Antibody Fv variants against a CYTH domain-containing protein

The target, a CYTH domain-containing protein from Actinomycetes: MTREIEVKYRVRDLAALEAALLHRGVRLSPPAHQDDQAYAEQGWTYGQSKLGVTFARLRTQQGRHLFTVKRPLDNAMACFEHETEVTDRAEMHSAIVAMGFYPTVRIVKTRRTSTLKNMTICVDEVEHAGSFVEIERTVHGDENGLAVQEELHAFACSLGLDLERTTETYDSLVRAT

The starting antibody Fv: VH: QVQLQESGPGLVKPSETLSLTCTVSGFSISDQDWHWVRQAPGKGLEWLGVITSSGKTYYNTPFTSRLTISVDTSKNQFSLKLSSVTAADTAVYYCARTGSSAFDHWGQGTLVTVSS VL: EIVLTQSPDFQSVTPKEKVTITCRASQSVSRKLHWYQQKPDQSPKLLIKHATDLESGIPSRFSGSGSGTDFTLTINSLEAEDAATYYCQQHDSEPLTFGQGTKLEIK

The predicted pose of the binder on its target:
Amino acid sequence: MTREIEVKYRVRDLAALEAALLHRGVRLSPPAHQDDQAYAEQGWTYGQSKLGVTFARLRTQQGRHLFTVKRPLDNAMACFEHETEVTDRAEMHSAIVAMGFYPTVRIVKTRRTSTLKNMTICVDEVEHAGSFVEIERTVHGDENGLAVQEELHAFACSLGLDLERTTETYDSLVRAT
Amino acid sequence: QVQLQESGPGLVKPSETLSLTCTVSGFSISDQDWHWVRQAPGKGLEWLGVITSSGKTYYNTPFTSRLTISVDTSKNQFSLKLSSVTAADTAVYYCARTGSSAFDHWGQGTLVTVSS
Amino acid sequence: EIVLTQSPDFQSVTPKEKVTITCRASQSVSRKLHWYQQKPDQSPKLLIKHATDLESGIPSRFSGSGSGTDFTLTINSLEAEDAATYYCQQHDSEPLTFGQGTKLEIK
Repeated sequence: MTREIEVKYRVRDLAALEAALLHRGVRLSPPAHQDDQAYAEQGWTYGQSKLGVTFARLRTQQGRHLFTVKRPLDNAMACFEHETEVTDRAEMHSAIVAMGFYPTVRIVKTRRTSTLKNMTICVDEVEHAGSFVEIERTVHGDENGLAVQEELHAFACSLGLDLERTTETYDSLVRAT
Repeated sequence: QVQLQESGPGLVKPSETLSLTCTVSGFSISDQDWHWVRQAPGKGLEWLGVITSSGKTYYNTPFTSRLTISVDTSKNQFSLKLSSVTAADTAVYYCARTGSSAFDHWGQGTLVTVSS
Repeated sequence: EIVLTQSPDFQSVTPKEKVTITCRASQSVSRKLHWYQQKPDQSPKLLIKHATDLESGIPSRFSGSGSGTDFTLTINSLEAEDAATYYCQQHDSEPLTFGQGTKLEIK
């Protein structure tokens, strides 16, 4: 089993982050705009268990609309998940609602990415939540995830910036505003 | 610019050991995962194994008793040894790197023929 | 071991047409599925990583979708240089596995 080990930080000064990354030879990709509308089955609300509950997402990215359905089945070991492209976001939204879903959080972000050595670096600007940087690495089998996380954190600290570490999802961060 | 180049004998006799080296240039071999993948003539791609940045190896099941992957950091190289070869091991052998779990860099490939 | 089954095995296509290639996994690989293009006598070339993410330098006519067990590679307006064999590959579990390939030829 492969795993992604990551650290995430709130970025107070995006320009300073960009300059620090460039100094290390990190050249960020063009920005990719992403507009996600999440949906839950009627009868579910935040704070309740997600097991056996169907969730949907409608994502617009690079002029494409992706519809995803997910249902956690047990202990996070199994998940029903399907995704396909749709041609009309507004009509698909109406269809999702008609199938008995309601819209929950909407997450609109712009992401730029790069790699350095075996690290993936993502710089996100999330509407209503602020700017963030994520640094991650893929690990195999029994590699020590805590040691890798410490290495990624040490890299983040080496940038010499006022970064605030967080473990919150963008769903949580956007809903808190 | 990262480049990977396979080298080694193009002809190996049955029952002998196939030995290949991948030379990495434009990038340090440290802190990366390095793979071997092969392709029999007219067939699809088959993953052989990986050596991780920590030096651990994971081999595809049919090869666990015959395959050794190793790294020589002083030469910026990693290598493959496949023992007890048969005609079924005739293939183009590729070295490859993963950047973010996908194979983003591949060598040019080298054909190894197993024949008497 | 996770088996990846591509469809079709072969397709003869006309330039400017939309082409769809599917990959089905024998068990969920979440989004850890990647697509490669291989032209004759060349190494594979990464097109799409993590099911949907276009690799830098790849033309925007290529796109991917799917998650879990069912994945699709789409070429929205085929060009002559797209004649190649296409492979899906999963990176969820060792051993890493590839689909059997889909060969596209120009009519």

Numbering runs sequentially along each chain. Antibody residues are marked VH or VL, and unmarked residues belong to the target. All structures and binding outcomes described here come from computation, not measurement.

In the starting complex, VH meets two target loops, one at K117 and N118, the other at H140 and D142. VL holds the N-terminal M1 and T2, also reaches H140, and lies against strands bearing R64, E81 and E83. Each mutant is made from, and compared with, the best design so far, called the template.

1. The first mutant pairs VH Q32Y in CDR-H1 with VH G99Q in CDR-H3. Predicted affinity increases greatly, and this becomes the template. VH Y32 still rests against K117 but gives up the old glutamine's hydrogen bond to its backbone. VH Q99 now supplies such a bond and packs against T115, where glycine only grazed N118. Packing also grows around H140 and G141, although VL loses bonds to M1 and T2. Fuller coverage of the K117 region may explain the gain, but neither replacement can be credited alone.

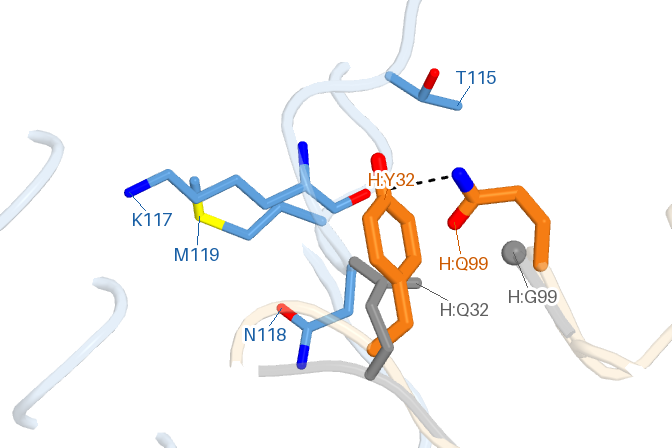
VH Q32Y and VH G99Q near T115, K117 and N118, with old side chains gray, new ones orange and target residues blue. The close-ups each come from a single predicted structure, whose polar contacts are dashed; the text follows the consensus of the predictions, so the two can differ.

2. With VH D33S in CDR-H1, the modelled interface deteriorates. The aspartate hydrogen-bonds to H140, whereas serine hardly reaches it. The shorter side chain probably leaves this loop less well held.

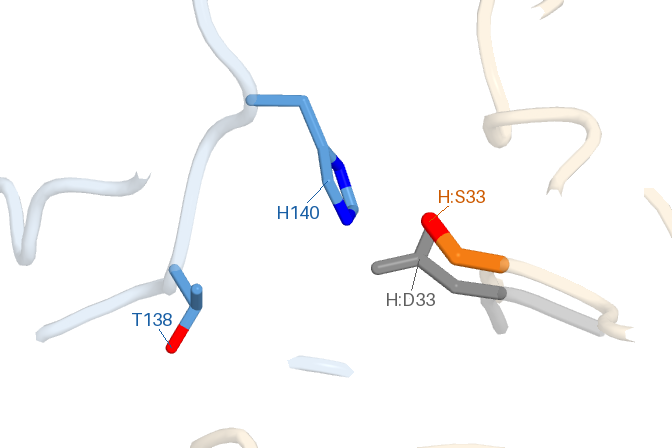
VH D33S beside T138 and H140.

3. VH D33Y puts an aromatic ring at the same position. Predicted affinity is about unchanged, and the template stays. Tyrosine exchanges the hydrogen bond to H140 for bonds to R137 and E143, and lies against H140 and E143. Meanwhile VH V50 and VH T52 lose their packing with H140, so gains and losses appear to cancel.

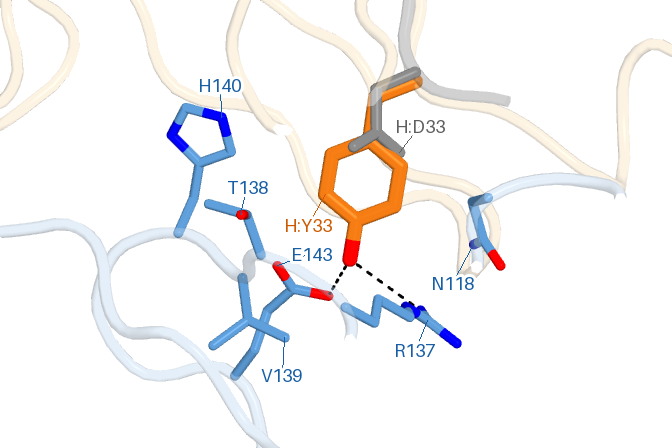
VH D33Y among R137, H140 and E143.

4. The CDR-H1 mutant VH D31S is less likely to bind, by the model. Serine preserves both the packing against K117 and the backbone pairing with N118, and new hydrogen bonds appear, so the contacts do not readily explain the result. One possibility is that the aspartate's negative charge is useful near K117.

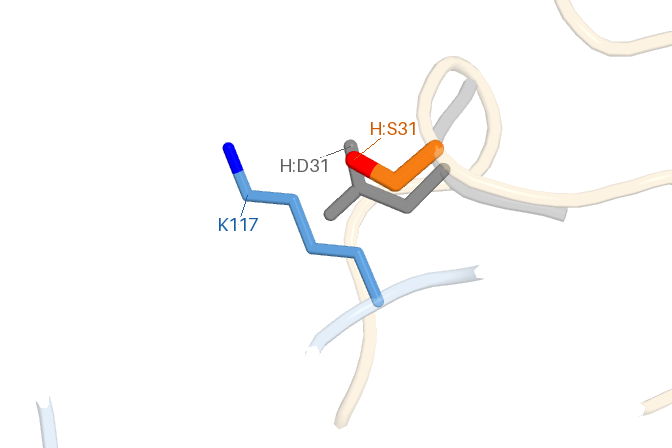
VH D31S next to K117.

5. VH Y58E in CDR-H2 is combined with VH S100R in CDR-H3, and predicted affinity decreases. Glutamate keeps the tyrosine's contact with G141 but loses its packing against H140 and its hydrogen bond to D142, while bringing negative charge toward an acidic loop. Arginine leans on T115 in place of the serine's bond to T120. Either replacement, or both, could be responsible.

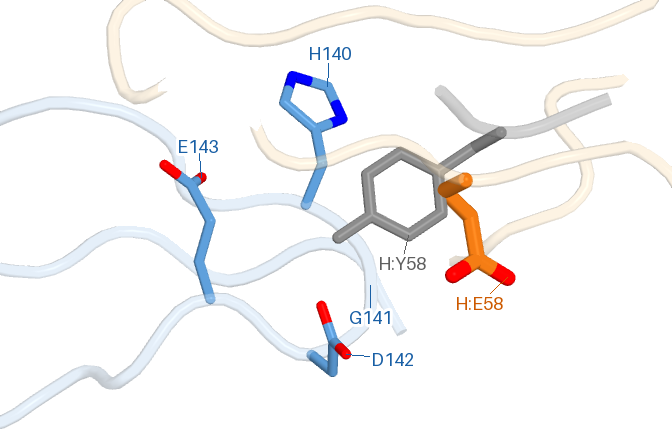
VH Y58E at the loop from H140 to E143.

6. Two CDR-H2 replacements come together, VH T52D and VH S54I. The modelled interface deteriorates sharply. The threonine's packing against H140 gives way to a carboxylate close to E143, and VH Y58 loses its hydrogen bond to D142. Isoleucine, like the serine before it, only brushes E143. Charge repulsion is a plausible cause, though the aspartate is not tested alone.

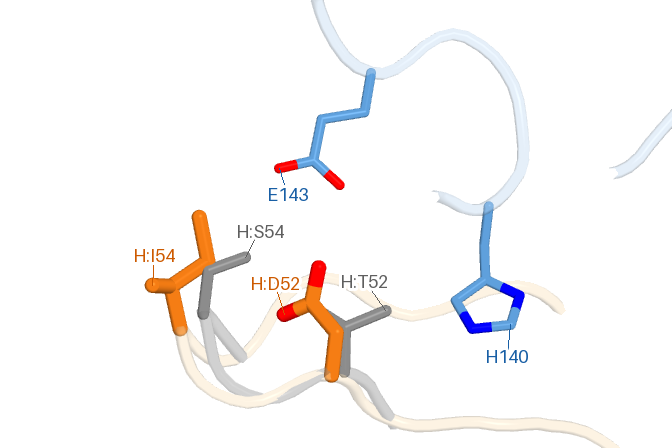
VH T52D and VH S54I near H140 and E143.

7. When VH D31S is joined by VH D33N, predicted affinity decreases. VH S31 stays against K117 but here loses the backbone pairing with N118. VH N33 skims T138 and H140 without the aspartate's hydrogen bond, despite its similar size. Since VH D31S is unfavorable by itself, the asparagine's share is uncertain.

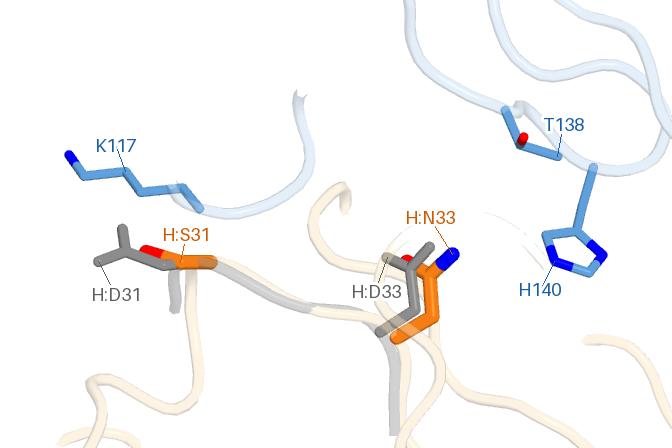
VH D31S and VH D33N with K117, T138 and H140.

8. VH T98E in CDR-H3 gives a mutant that is more likely to bind, by the model, and it becomes the template. Threonine makes no lasting contact with the target, but the longer glutamate reaches H140 and hydrogen-bonds to it. VH T52 and VH S54 also gain bonds to E143. Together these seem to outweigh lost packing by VH V50 and a close approach of like charges between VH D33 and E143.

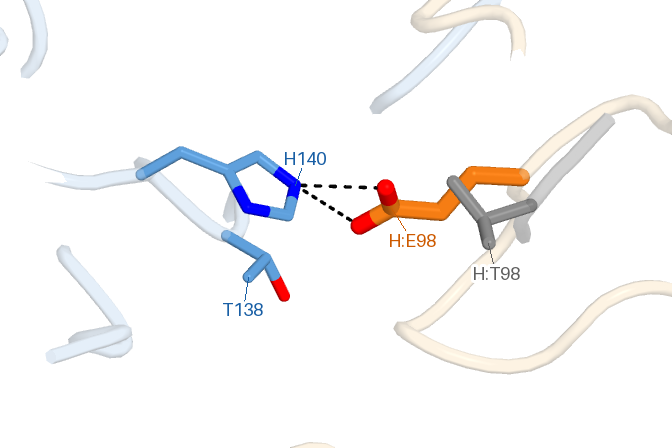
VH T98E beside T138 and H140.

9. Under VL E94Y in CDR-L3, the modelled interface deteriorates. Tyrosine retains both packing and hydrogen bonding with H140, but not the glutamate's bonds to the backbones of M1 and G141. A carboxylate, with two accepting oxygens, is probably better suited to bridging the N-terminus and this loop.

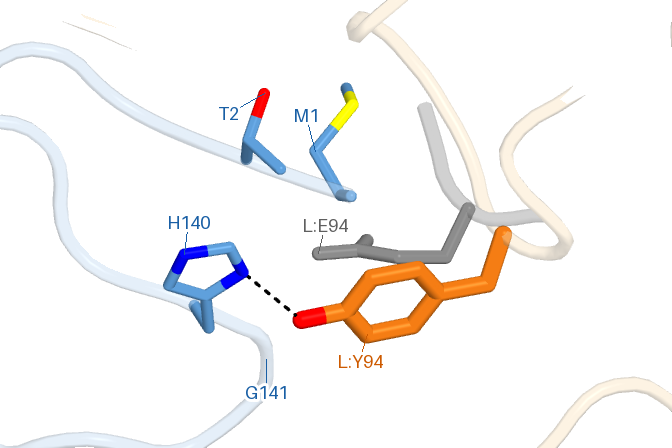
VL E94Y among M1, T2, H140 and G141.

10. VH Y58F removes a hydroxyl from CDR-H2. Predicted affinity holds roughly level, and the template keeps tyrosine. The ring still lies across H140, G141 and E143, although its hydrogen bonds to H140 and D142 are gone. This suggests that aromatic packing matters more here than the hydroxyl, which also fits the decline of the double mutant containing VH Y58E.

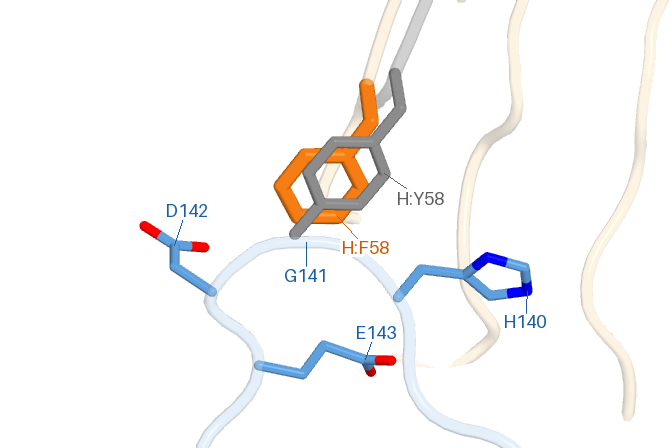
VH Y58F against H140, G141, D142 and E143.

11. The mutant carrying VH T52S and VH E98H is less likely to bind, by the model. Serine keeps the hydrogen bond to E143 but, lacking threonine's methyl group, no longer packs against H140 and E143. Histidine settles against T138 instead of bonding to H140. Both replacements remove contacts with H140, and their effects cannot be separated.

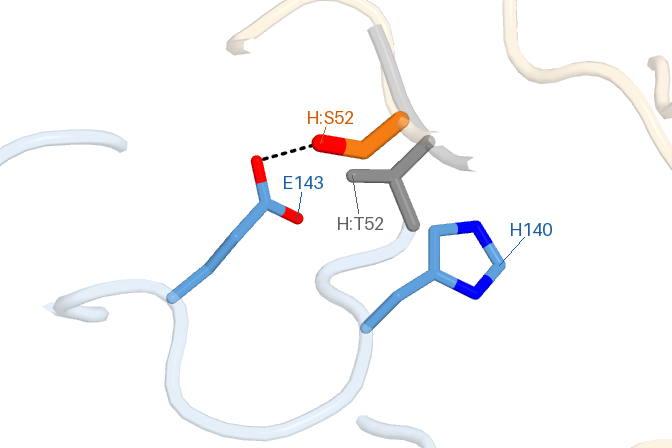
VH T52S near H140 and E143.

12. VH K56N in CDR-H2 leaves the modelled interface about as good as before and is not retained. The lysine's salt bridge to D142 disappears, and asparagine makes only glancing contact with E143. The bridge may be worth little, as is common where water competes for the charges, or new packing of VH D33 and VH V50 against H140 may compensate.

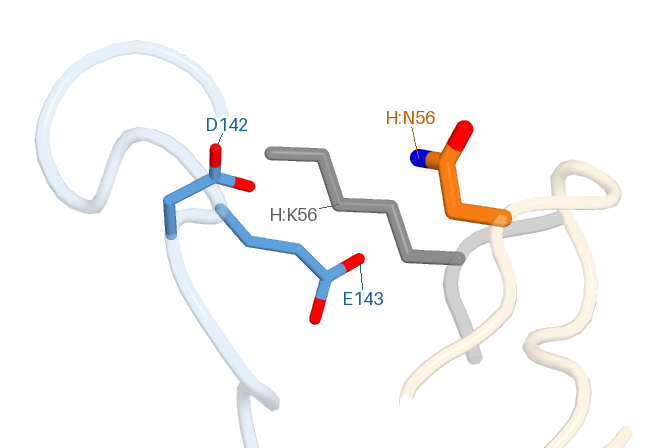
VH K56N beside D142 and E143.

13. With VL D92T in CDR-L3, predicted affinity scarcely moves, and the template stands. Both residues hydrogen-bond to T2 through their main chain, which probably explains why the side chain can be exchanged.

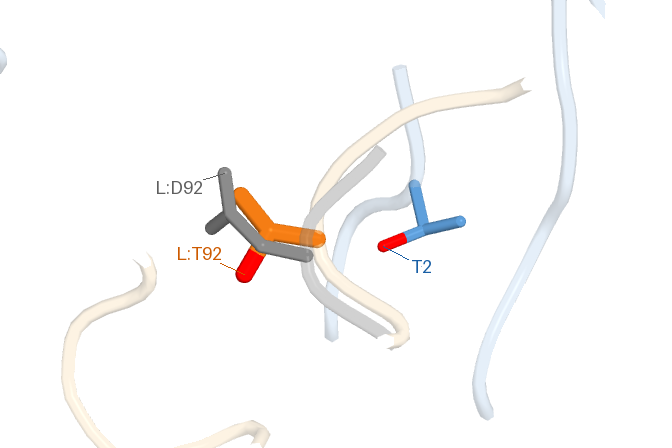
VL D92T next to T2.

14. VL D92G removes that side chain altogether. The mutant is about as likely to bind, by the model, and is not carried forward. Glycine loses the hydrogen bonds to T2, and VH T52 and VH S54 lose theirs to E143. The contacts do not explain this tolerance, but it suggests that even the backbone bonds at this position are dispensable.

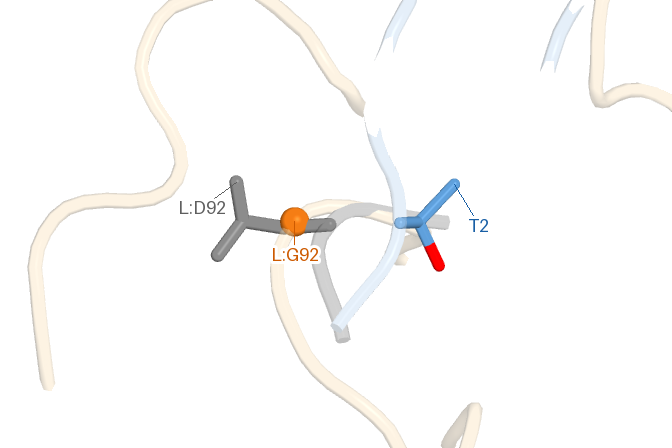
VL D92G next to T2.

15. VL S30G in CDR-L1 has no clear effect on predicted affinity, so the template remains. Serine has only marginal contact with E81, and glycine has no persistent contact, so there is apparently little to lose.

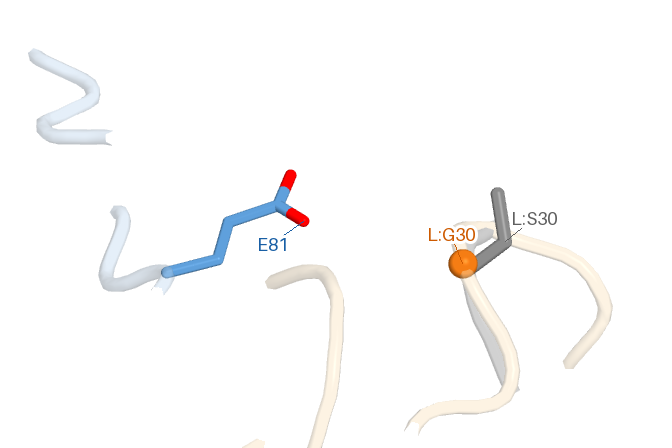
VL S30G near E81.

The best design overall is mutant 8, which carries VH Q32Y, VH T98E and VH G99Q. Its predicted affinity is far above that of the start, and its interface is modelled with confidence.

Its sequence: VH: QVQLQESGPGLVKPSETLSLTCTVSGFSISDYDWHWVRQAPGKGLEWLGVITSSGKTYYNTPFTSRLTISVDTSKNQFSLKLSSVTAADTAVYYCAREQSSAFDHWGQGTLVTVSS VL: EIVLTQSPDFQSVTPKEKVTITCRASQSVSRKLHWYQQKPDQSPKLLIKHATDLESGIPSRFSGSGSGTDFTLTINSLEAEDAATYYCQQHDSEPLTFGQGTKLEIK

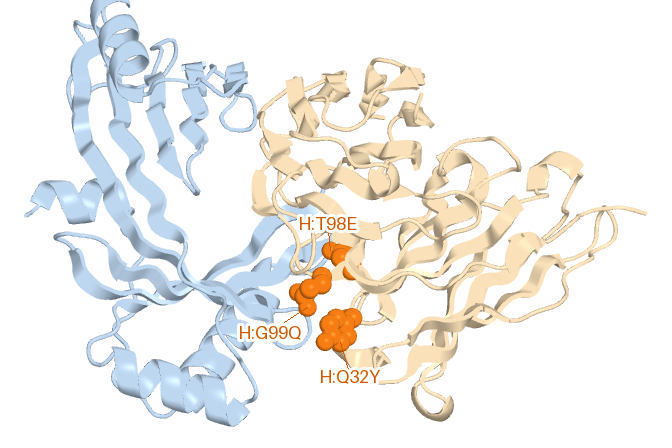
The whole final complex, with the target pale blue, the antibody pale orange and side chains that differ from the start as orange spheres.

The predictions favor a binder that holds both target loops. Around T115, K117 and N118, they favor aromatic VH Y32 together with the long, polar VH Q99, and aspartate over serine at VH 31. Around H140, they favor glutamates at VH 98 and VL 94, long enough to bond to the histidine and, for VL 94, to nearby backbone. An aromatic ring suits VH 58, and VH 33 does best with a side chain that engages this region, either aspartate or tyrosine. Small hydroxyl-bearing residues, VH T52 and VH S54, appear to suit E143, although that evidence comes from double mutants.

The changes to avoid, by the model, are serine at VH 31 or VH 33, tyrosine at VL 94 and, more tentatively, acids at VH 52 or VH 58, next to D142 and E143. A carboxylate thus seems to help where it bonds to H140 and to be a risk where it only approaches the acidic neighbors. VH 56, VL 30 and VL 92 tolerate the replacements tried, with little change in predicted affinity.